# Nanobody replacements against an HPr-rel-A system PqqD family peptide chaperone

The target is an HPr-rel-A system PqqD family peptide chaperone from Eubacteriales.

Target sequence: MIYQKNKKMEYIQNDETSLAVFDPESGDTHFFDEVGIDILGALEEPCDLDMLLQKLCAIYEVSPDEILEDVEEFLQDTVAKRIVEVL

Starting nanobody, numbered sequentially along the chain: QVQLAETGGGLVQPGGARTLSCAASESIDRFIIMGWYRQAPGKPRELVAEILGSGRTNYGDSLKGRFTISRDNAANTVNLQMNNLAPEDTALYYCNAELYEGRRFRNYWGQGTQVTVSS

This is the structural model for those sequences.
């Protein structure tokens, strides 16, 4: 699966640690912390799960196994909310 | 300011081989990913190959295993070996590097080197 941040959303960053994402179609707003900001930033360009894990591991100095479940849950949740698209 | 410089382009006959090299103004260990993209006239820019600091590689779908990306830490370059070149590989080839700094992903691009495969 290839993931990408949905460019149709409105991204409103209050500071370096807080991001609001507004869906103009549904009217919903979703909030993200530092980790969510990093994951969405890494998905600016199309990216599969393995490449996403490698980018995040370089940032946090952790192994892929340490973050795999959290990243998978993040993707599952954000795909369901249409914040992340599967290409 | 990161600077990337491509070398190795030129004219090549069909079936030929060529190695492109990308030199960076900073240590290539600083980038989370480096890679090669290409753009033919009237077409969008497309991924050719990319390599992470870990050594993991990813290739564009259209290359059919003919291209190999590698790092040379001693030379501070990322190289693209292109084999069995065909006219459809004619394009301007760009080096790209991605840096994560200050919680932002920043992309840097070279000026490009032309590879022309005669028809």
């Amino acid at each position: 699966m290839i993931y990408q941040k949905n460019k149709k959303m409105e991204y409103i960053q209050n500071d370096e640690t807080s991001l609001a994402v507004f869906d103009p179609e549904s009217g919903d707003t979703h909030f993200f912390d530092e980790v969510g900001i990093d994951i969405l930033g890494a998905l600016e360009e199309p990216c599969d799960l393995d490449m996403l894990l490698q980018k995040l591991c370089a940032i946090y100095e952790v192994s892929p196994d340490e973050i795999l479940e959290d990243v998978e849950e993040f993707l599952q949740d954000t795909v369901a909310k249409r914040i992340v698209e599967v290409l | 300011q990161v600077q990337l410089a491509e070398t190795g382009g030129g004219l090549v006959q069909p079936g030929g081989a060529r190695t492109l090299s990308c030199a960076a103004s900073e240590s290539i260990d600083r980038f989370i990913i480096m890679g090669w993209y290409r753009q033919a006239p009237g077409k969008p820019r497309e991924l050719v190959a990319e390599i992470l600091g870990s050594g993991r590689t990813n290739y564009g779908d259209s290359l059919k295993g003919r291209f190999t990306i590698s790092r040379d830490n001693a030379a501070n370059t990322v190289n693209l070996q292109m084999n069995n070149l065909a006219p459809e590989d004619t394009a301007l080839y760009y080096c790209n590097a991605e840096l994560y700094e200050g919680r932002r992903f920043r992309n840097y691009w070279g000026q490009g080197t032309q590879v022309t495969v005669s028809s």

Every structure and binding effect here is a computational judgment about a modelled interface, with nothing measured.

## Candidate 1: Y100→F/F105→N

The model suggests that Y100→F/F105→N lowers affinity for the target. In the starting binder's CDR3, Y100 hydrogen-bonds to target D38 and leans against I59, while F105 covers target G41, A42 and I59. The replacements remove a hydroxyl and a hydrophobic ring, and the variant has no reliable pose. Either loss could be responsible, and the starting design remains the running best.

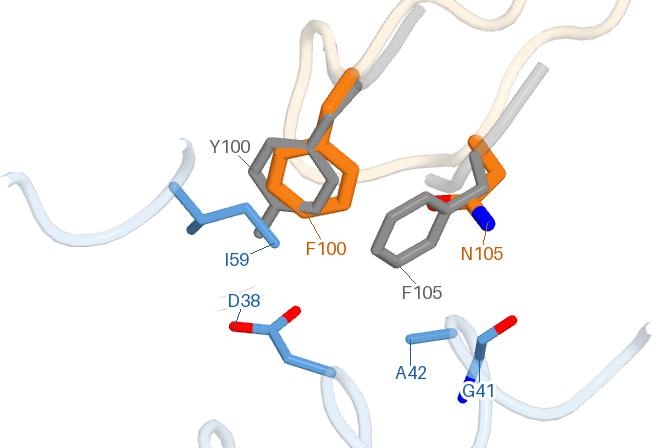
Y100→F/F105→N laid onto the earlier pose near target D38, G41, A42 and I59, with old side chains gray, new ones orange and target residues blue. In every panel, a dashed line is a polar contact in that particular model; the text counts only contacts that most of the models share.

## Candidate 2: L52→F/R56→Q

In the L52→F/R56→Q variant, predicted recognition of the target is about the same. In CDR2, F52 meets target M51 and Q54 as leucine did, while Q56 keeps Q54 but gives up arginine's salt bridge to target D50. Binder R103 gains a hydrogen bond to the backbone of target E16, and binder I33 and E50 lose touch with M51. Gains and losses may cancel, and the pair is set aside.

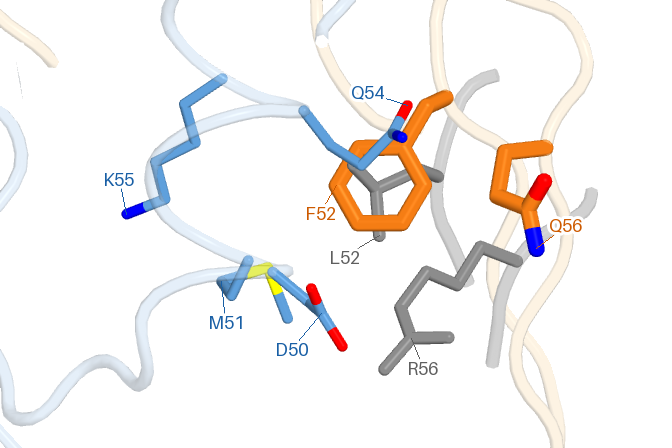
L52→F/R56→Q beside target D50, M51, Q54 and K55.

## Candidate 3: I32→K/Y100→F

I32→K/Y100→F is computed to be unfavorable for binding. I32 in CDR1 rests against target K55, so lysine could bring like charges together, and F100 cannot hydrogen-bond to target D38. With no dependable pose these remain inferences, and neither replacement is kept.

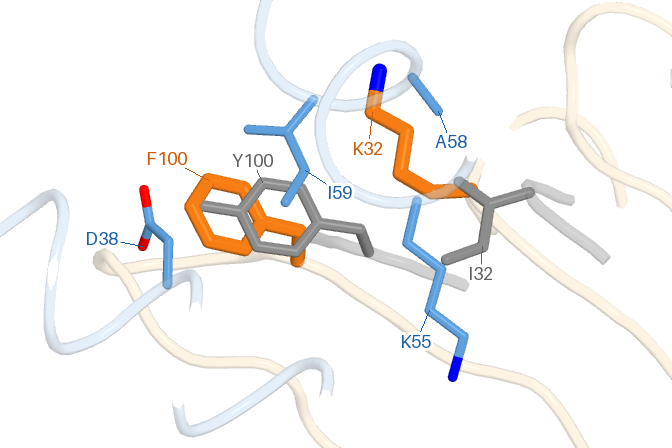
I32→K/Y100→F with target D38, K55, A58 and I59.

## Candidate 4: S54→M/Y100→K

With S54→M/Y100→K, modelled binding appears diminished. Binder S54 in CDR2 only grazes target Q54, whereas Y100 engages both D38 and I59. Lysine could in principle pair with the aspartate, but it lacks a flat ring to lay against the isoleucine. The model cannot place this variant with confidence, so the starting design stays.

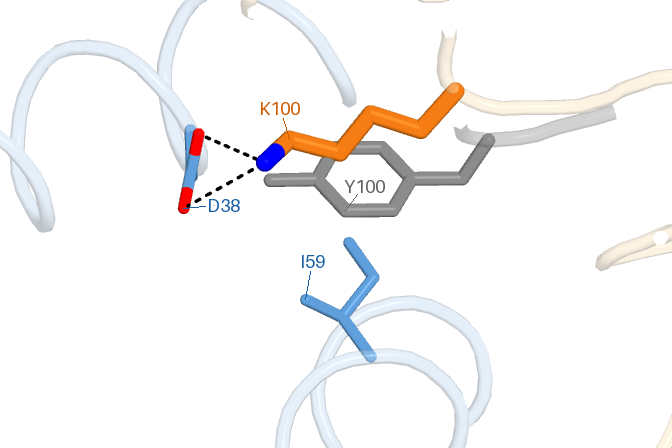
Y100→K near target D38 and I59.

## Candidate 5: G102→R/R103→H/R104→K

The model suggests that G102→R/R103→H/R104→K raises affinity. This stretch of CDR3 faces an acidic part of the target. G102 had no steady contact, but R102 forms a salt bridge with target E16. R103 touched target E34 and salt-bridged D38, whereas H103 hydrogen-bonds to D38 and lies against both E16 and E34. Position 104 has no steady partner either way, and binder R56 loses some packing against target D50.

Broader engagement of the acidic patch plausibly explains the gain, though no single replacement can be credited. This becomes the running best.

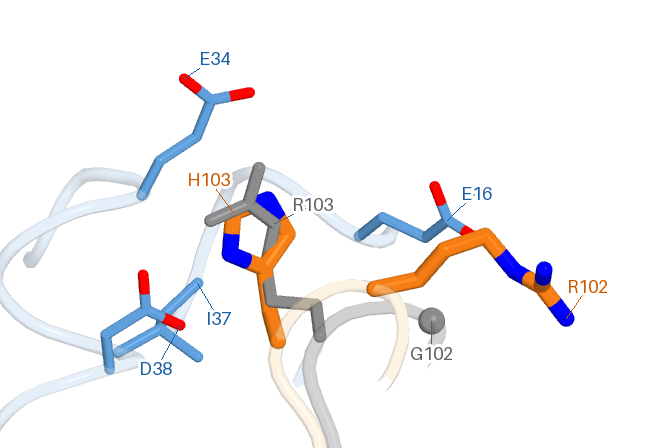
G102→R and R103→H facing target E16, E34, I37 and D38.

## Candidate 6: N58→H/E98→Y/Y100→R

In the N58→H/E98→Y/Y100→R variant, predicted recognition is much poorer. In the running best, binder N58 touches target M51, E98 salt-bridges target K55, and Y100 spans D38 and I59. Removing the CDR3 carboxylate and the neighboring ring together probably costs too much, although no trustworthy pose emerges to show it. The candidate is dropped.

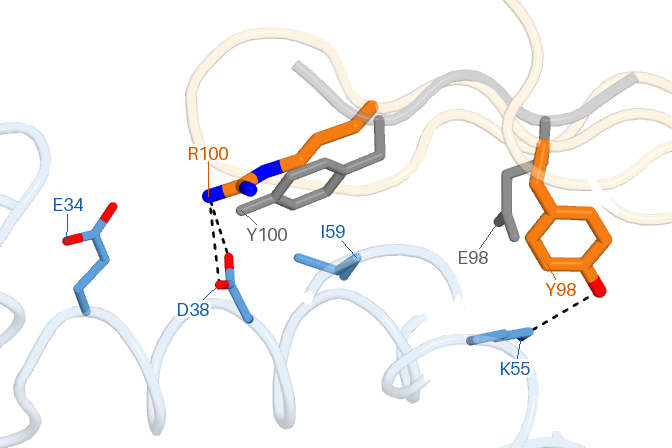
E98→Y and Y100→R with target E34, D38, K55 and I59.

## Candidate 7: R102→G/H103→K/K104→R

R102→G/H103→K/K104→R is predicted to be unfavorable. Glycine forfeits the salt bridge to target E16. K103 forms one with target E34 but loses histidine's contact with E16 and its hydrogen bond to D38, while R104 finds no steady partner. One new charge pair apparently cannot make up for the wider coverage, so candidate 5 stands.

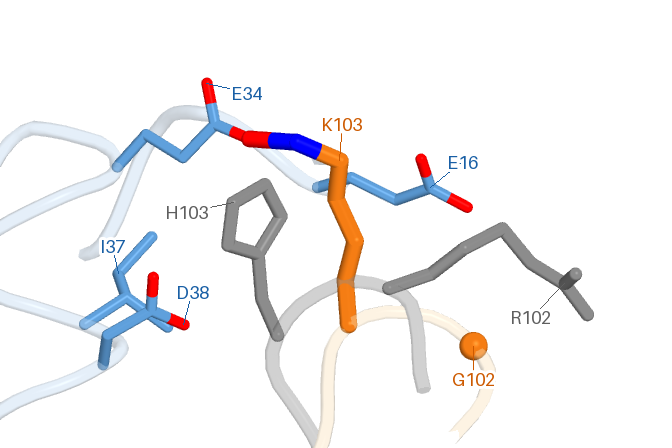
R102→G and H103→K beside target E16, E34, I37 and D38.

## Candidate 8: R56→F/E98→P/Y100→H

With R56→F/E98→P/Y100→H, computed binding appears sharply diminished. The binder loses the charges that paired R56 with target D50 and E98 with target K55, and a smaller ring takes over beside D38 and I59. Proline may also distort CDR3. The pose is too uncertain to separate these effects, and nothing is kept.

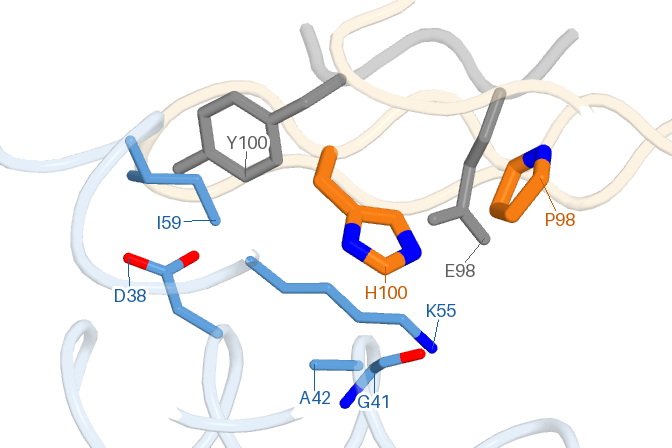
E98→P and Y100→H near target D38, G41, A42, K55 and I59.

## Candidate 9: E50→D/F105→G

The model suggests that E50→D/F105→G leaves affinity roughly where it was. Shortening binder E50 ends its contact with target M51, and glycine vacates the surface F105 covered on target D38, G41, A42 and I59.

The nanobody shifts. Its I32 picks up target M51 and Q54, and its L52 moves from Q54 to target D50, while the E98 salt bridge and Y100 hydrogen bond disappear. The new arrangement may compensate, so this says little about whether F105 is dispensable in the original pose. Candidate 5 remains the running best.

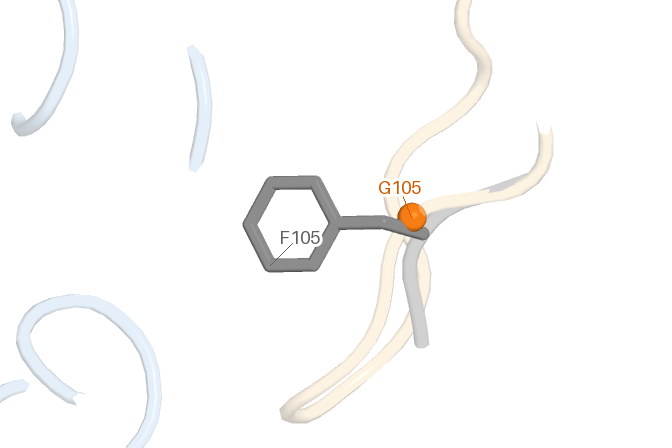
F105→G with the old binder laid onto the new pose, where no target residue is close enough to draw.

## Candidate 10: L52→F/R56→Q

In the L52→F/R56→Q variant, now built on candidate 5, predicted recognition is better. Here L52 reaches only target Q54, and the larger F52 adds M51. Q56 again keeps Q54 without the D50 salt bridge, and binder I33 loses M51.

The same pair made little difference in candidate 2, where leucine already touched M51. The ring may therefore help by filling a gap present in this background. Both replacements enter the running best.

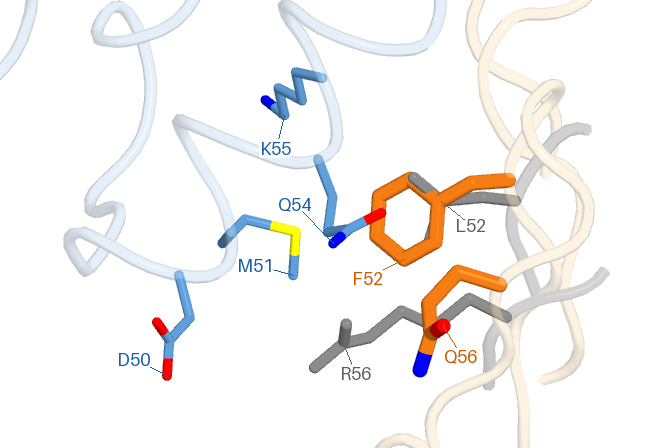
L52→F/R56→Q against target D50, M51, Q54 and K55.

## Candidate 11: Q56→D/F105→Y

Q56→D/F105→Y is computed to be strongly unfavorable. Binder D56 adds a hydrogen bond to target Q54, and Y105 adds one to the backbone of target D38 while still covering G41, A42 and I59. These contacts do not explain the drop. A carboxylate near target D50 or the cost of burying a hydroxyl might contribute, and both replacements are discarded.

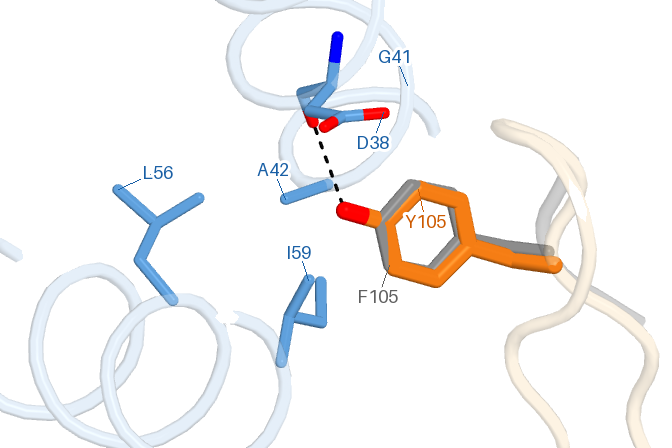
F105→Y with target D38, G41, A42, L56 and I59.

## Candidate 12: I32→F/R102→N

With I32→F/R102→N, modelled binding appears greatly diminished. Binder I32 now sits against target A58, where a phenyl ring may be too bulky, and neutral asparagine cannot reproduce R102's salt bridge to target E16. No convincing pose is found, so candidate 10 holds.

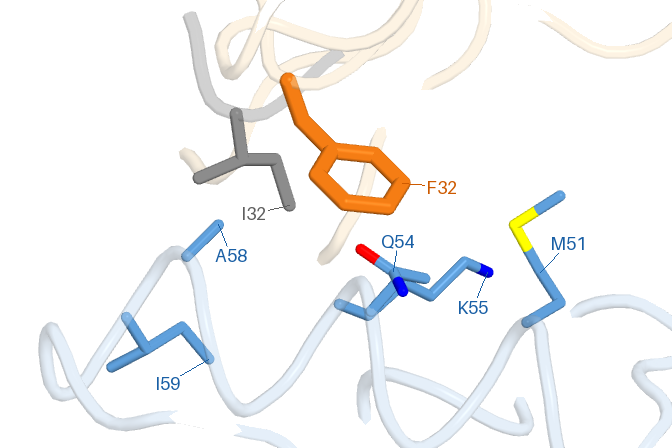
I32→F near target M51, Q54, K55, A58 and I59.

## Candidate 13: R102→K/F105→N

The model suggests that R102→K/F105→N leaves affinity far lower. Lysine preserves the charge facing target E16, though with less reach than arginine. Asparagine is the more drastic change, putting a small polar group over target G41, A42 and I59. As in candidate 1, a variant carrying N105 has no reliable pose, but neither tests it alone. The running best is unchanged.

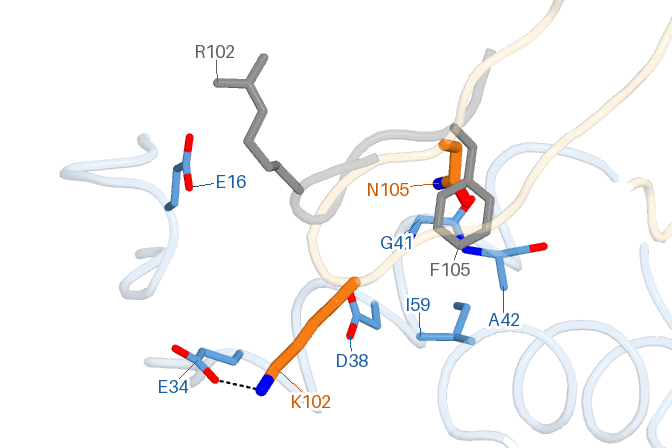
R102→K/F105→N with target E16, E34, D38, G41, A42 and I59.

## Candidate 14: S54→N/Y100→P

In the S54→N/Y100→P variant, predicted recognition is much poorer. Binder S54 has only marginal contact with the target, so suspicion falls on proline, which removes the tyrosine spanning target D38 and I59 and constrains the loop backbone. The model settles on no clear placement, and the pair is dropped.

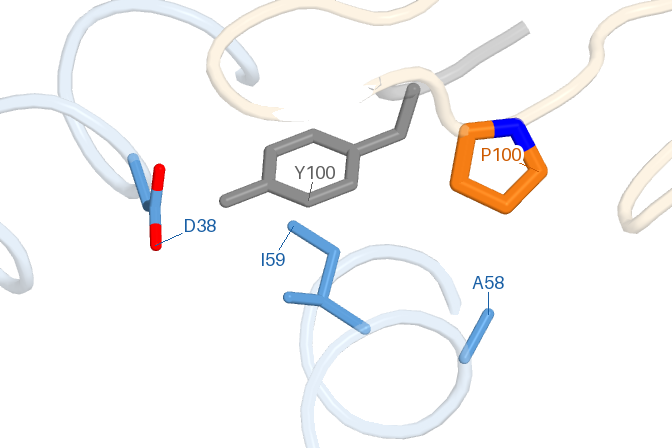
Y100→P beside target D38, A58 and I59.

## Candidate 15: G53→S/T57→I

G53→S/T57→I is predicted to be favorable. In CDR2, S53 only brushes target A58, as glycine did, and position 57 has no steady contact before or after. The gains are elsewhere: binder I32 reaches target I59, F52 reaches K55, and binder N58 hydrogen-bonds to target Q54. The replacements may act indirectly by adjusting how the loop sits, and the variant becomes the running best.

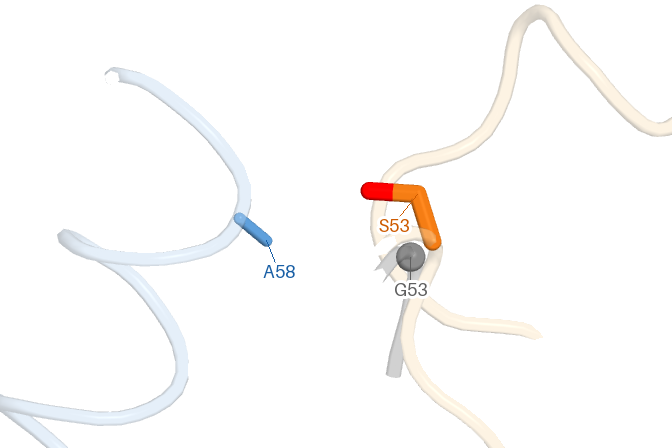
G53→S next to target A58.

## Candidate 16: N58→K/F105→R

With N58→K/F105→R, computed binding appears severely diminished. Lysine displaces the binder amide that hydrogen-bonds to target Q54, and arginine brings a charge to the largely nonpolar patch under F105. Either could be disruptive, and the pose is unresolved. Candidate 15 stays.

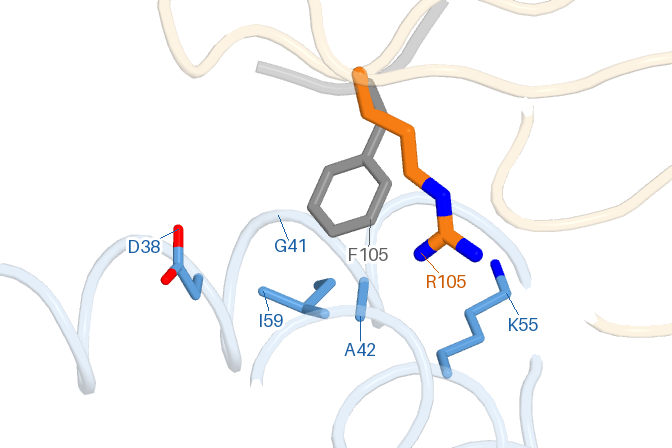
F105→R laid onto the earlier pose near target D38, G41, A42, K55 and I59.

## What the predictions favor

The overall best is candidate 15, carrying L52→F/G53→S/R56→Q/T57→I/G102→R/R103→H/R104→K. It is predicted to bind far better than the start, with a confidently modelled interface.

Final sequence: QVQLAETGGGLVQPGGARTLSCAASESIDRFIIMGWYRQAPGKPRELVAEIFSSGQINYGDSLKGRFTISRDNAANTVNLQMNNLAPEDTALYYCNAELYERHKFRNYWGQGTQVTVSS

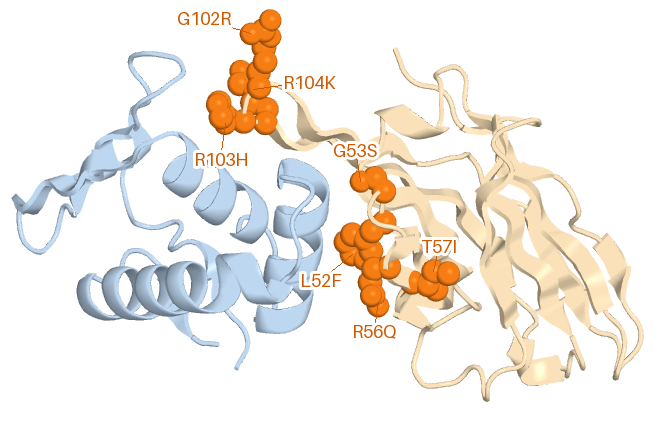
The final complex, with the target pale blue, the binder pale orange and side chains that differ from the start as orange spheres.

In CDR3, the predictions favor tyrosine at 100 to span target D38 and I59, and phenylalanine at 105 over G41, A42 and I59. Every candidate replacing Y100 fares worse, though always with other changes present. Binder E98 supplies the counter-charge for target K55, and H103 suits the E34/D38 patch. Arginine at 102 belongs to the favored combination, but its salt bridge to target E16 is not among the final contacts.

In CDR1, isoleucines at 32 and 33 lie against target A58, I59 and K55. In CDR2, the predictions favor an aromatic at 52 across target M51, Q54 and K55, and neutral amides at 56 and 58 facing Q54, supported by the S53/I57 pair. A salt bridge to target D50 appears unnecessary.

The modelled results argue against losing Y100 or E98, putting polar or charged groups at binder 105, and placing lysine or a bulky ring at 32. Each of these warnings comes from combined replacements, so none is isolated. Extra hydrogen bonds alone do not ensure better predicted binding, and a pair that does little in one background can help in another.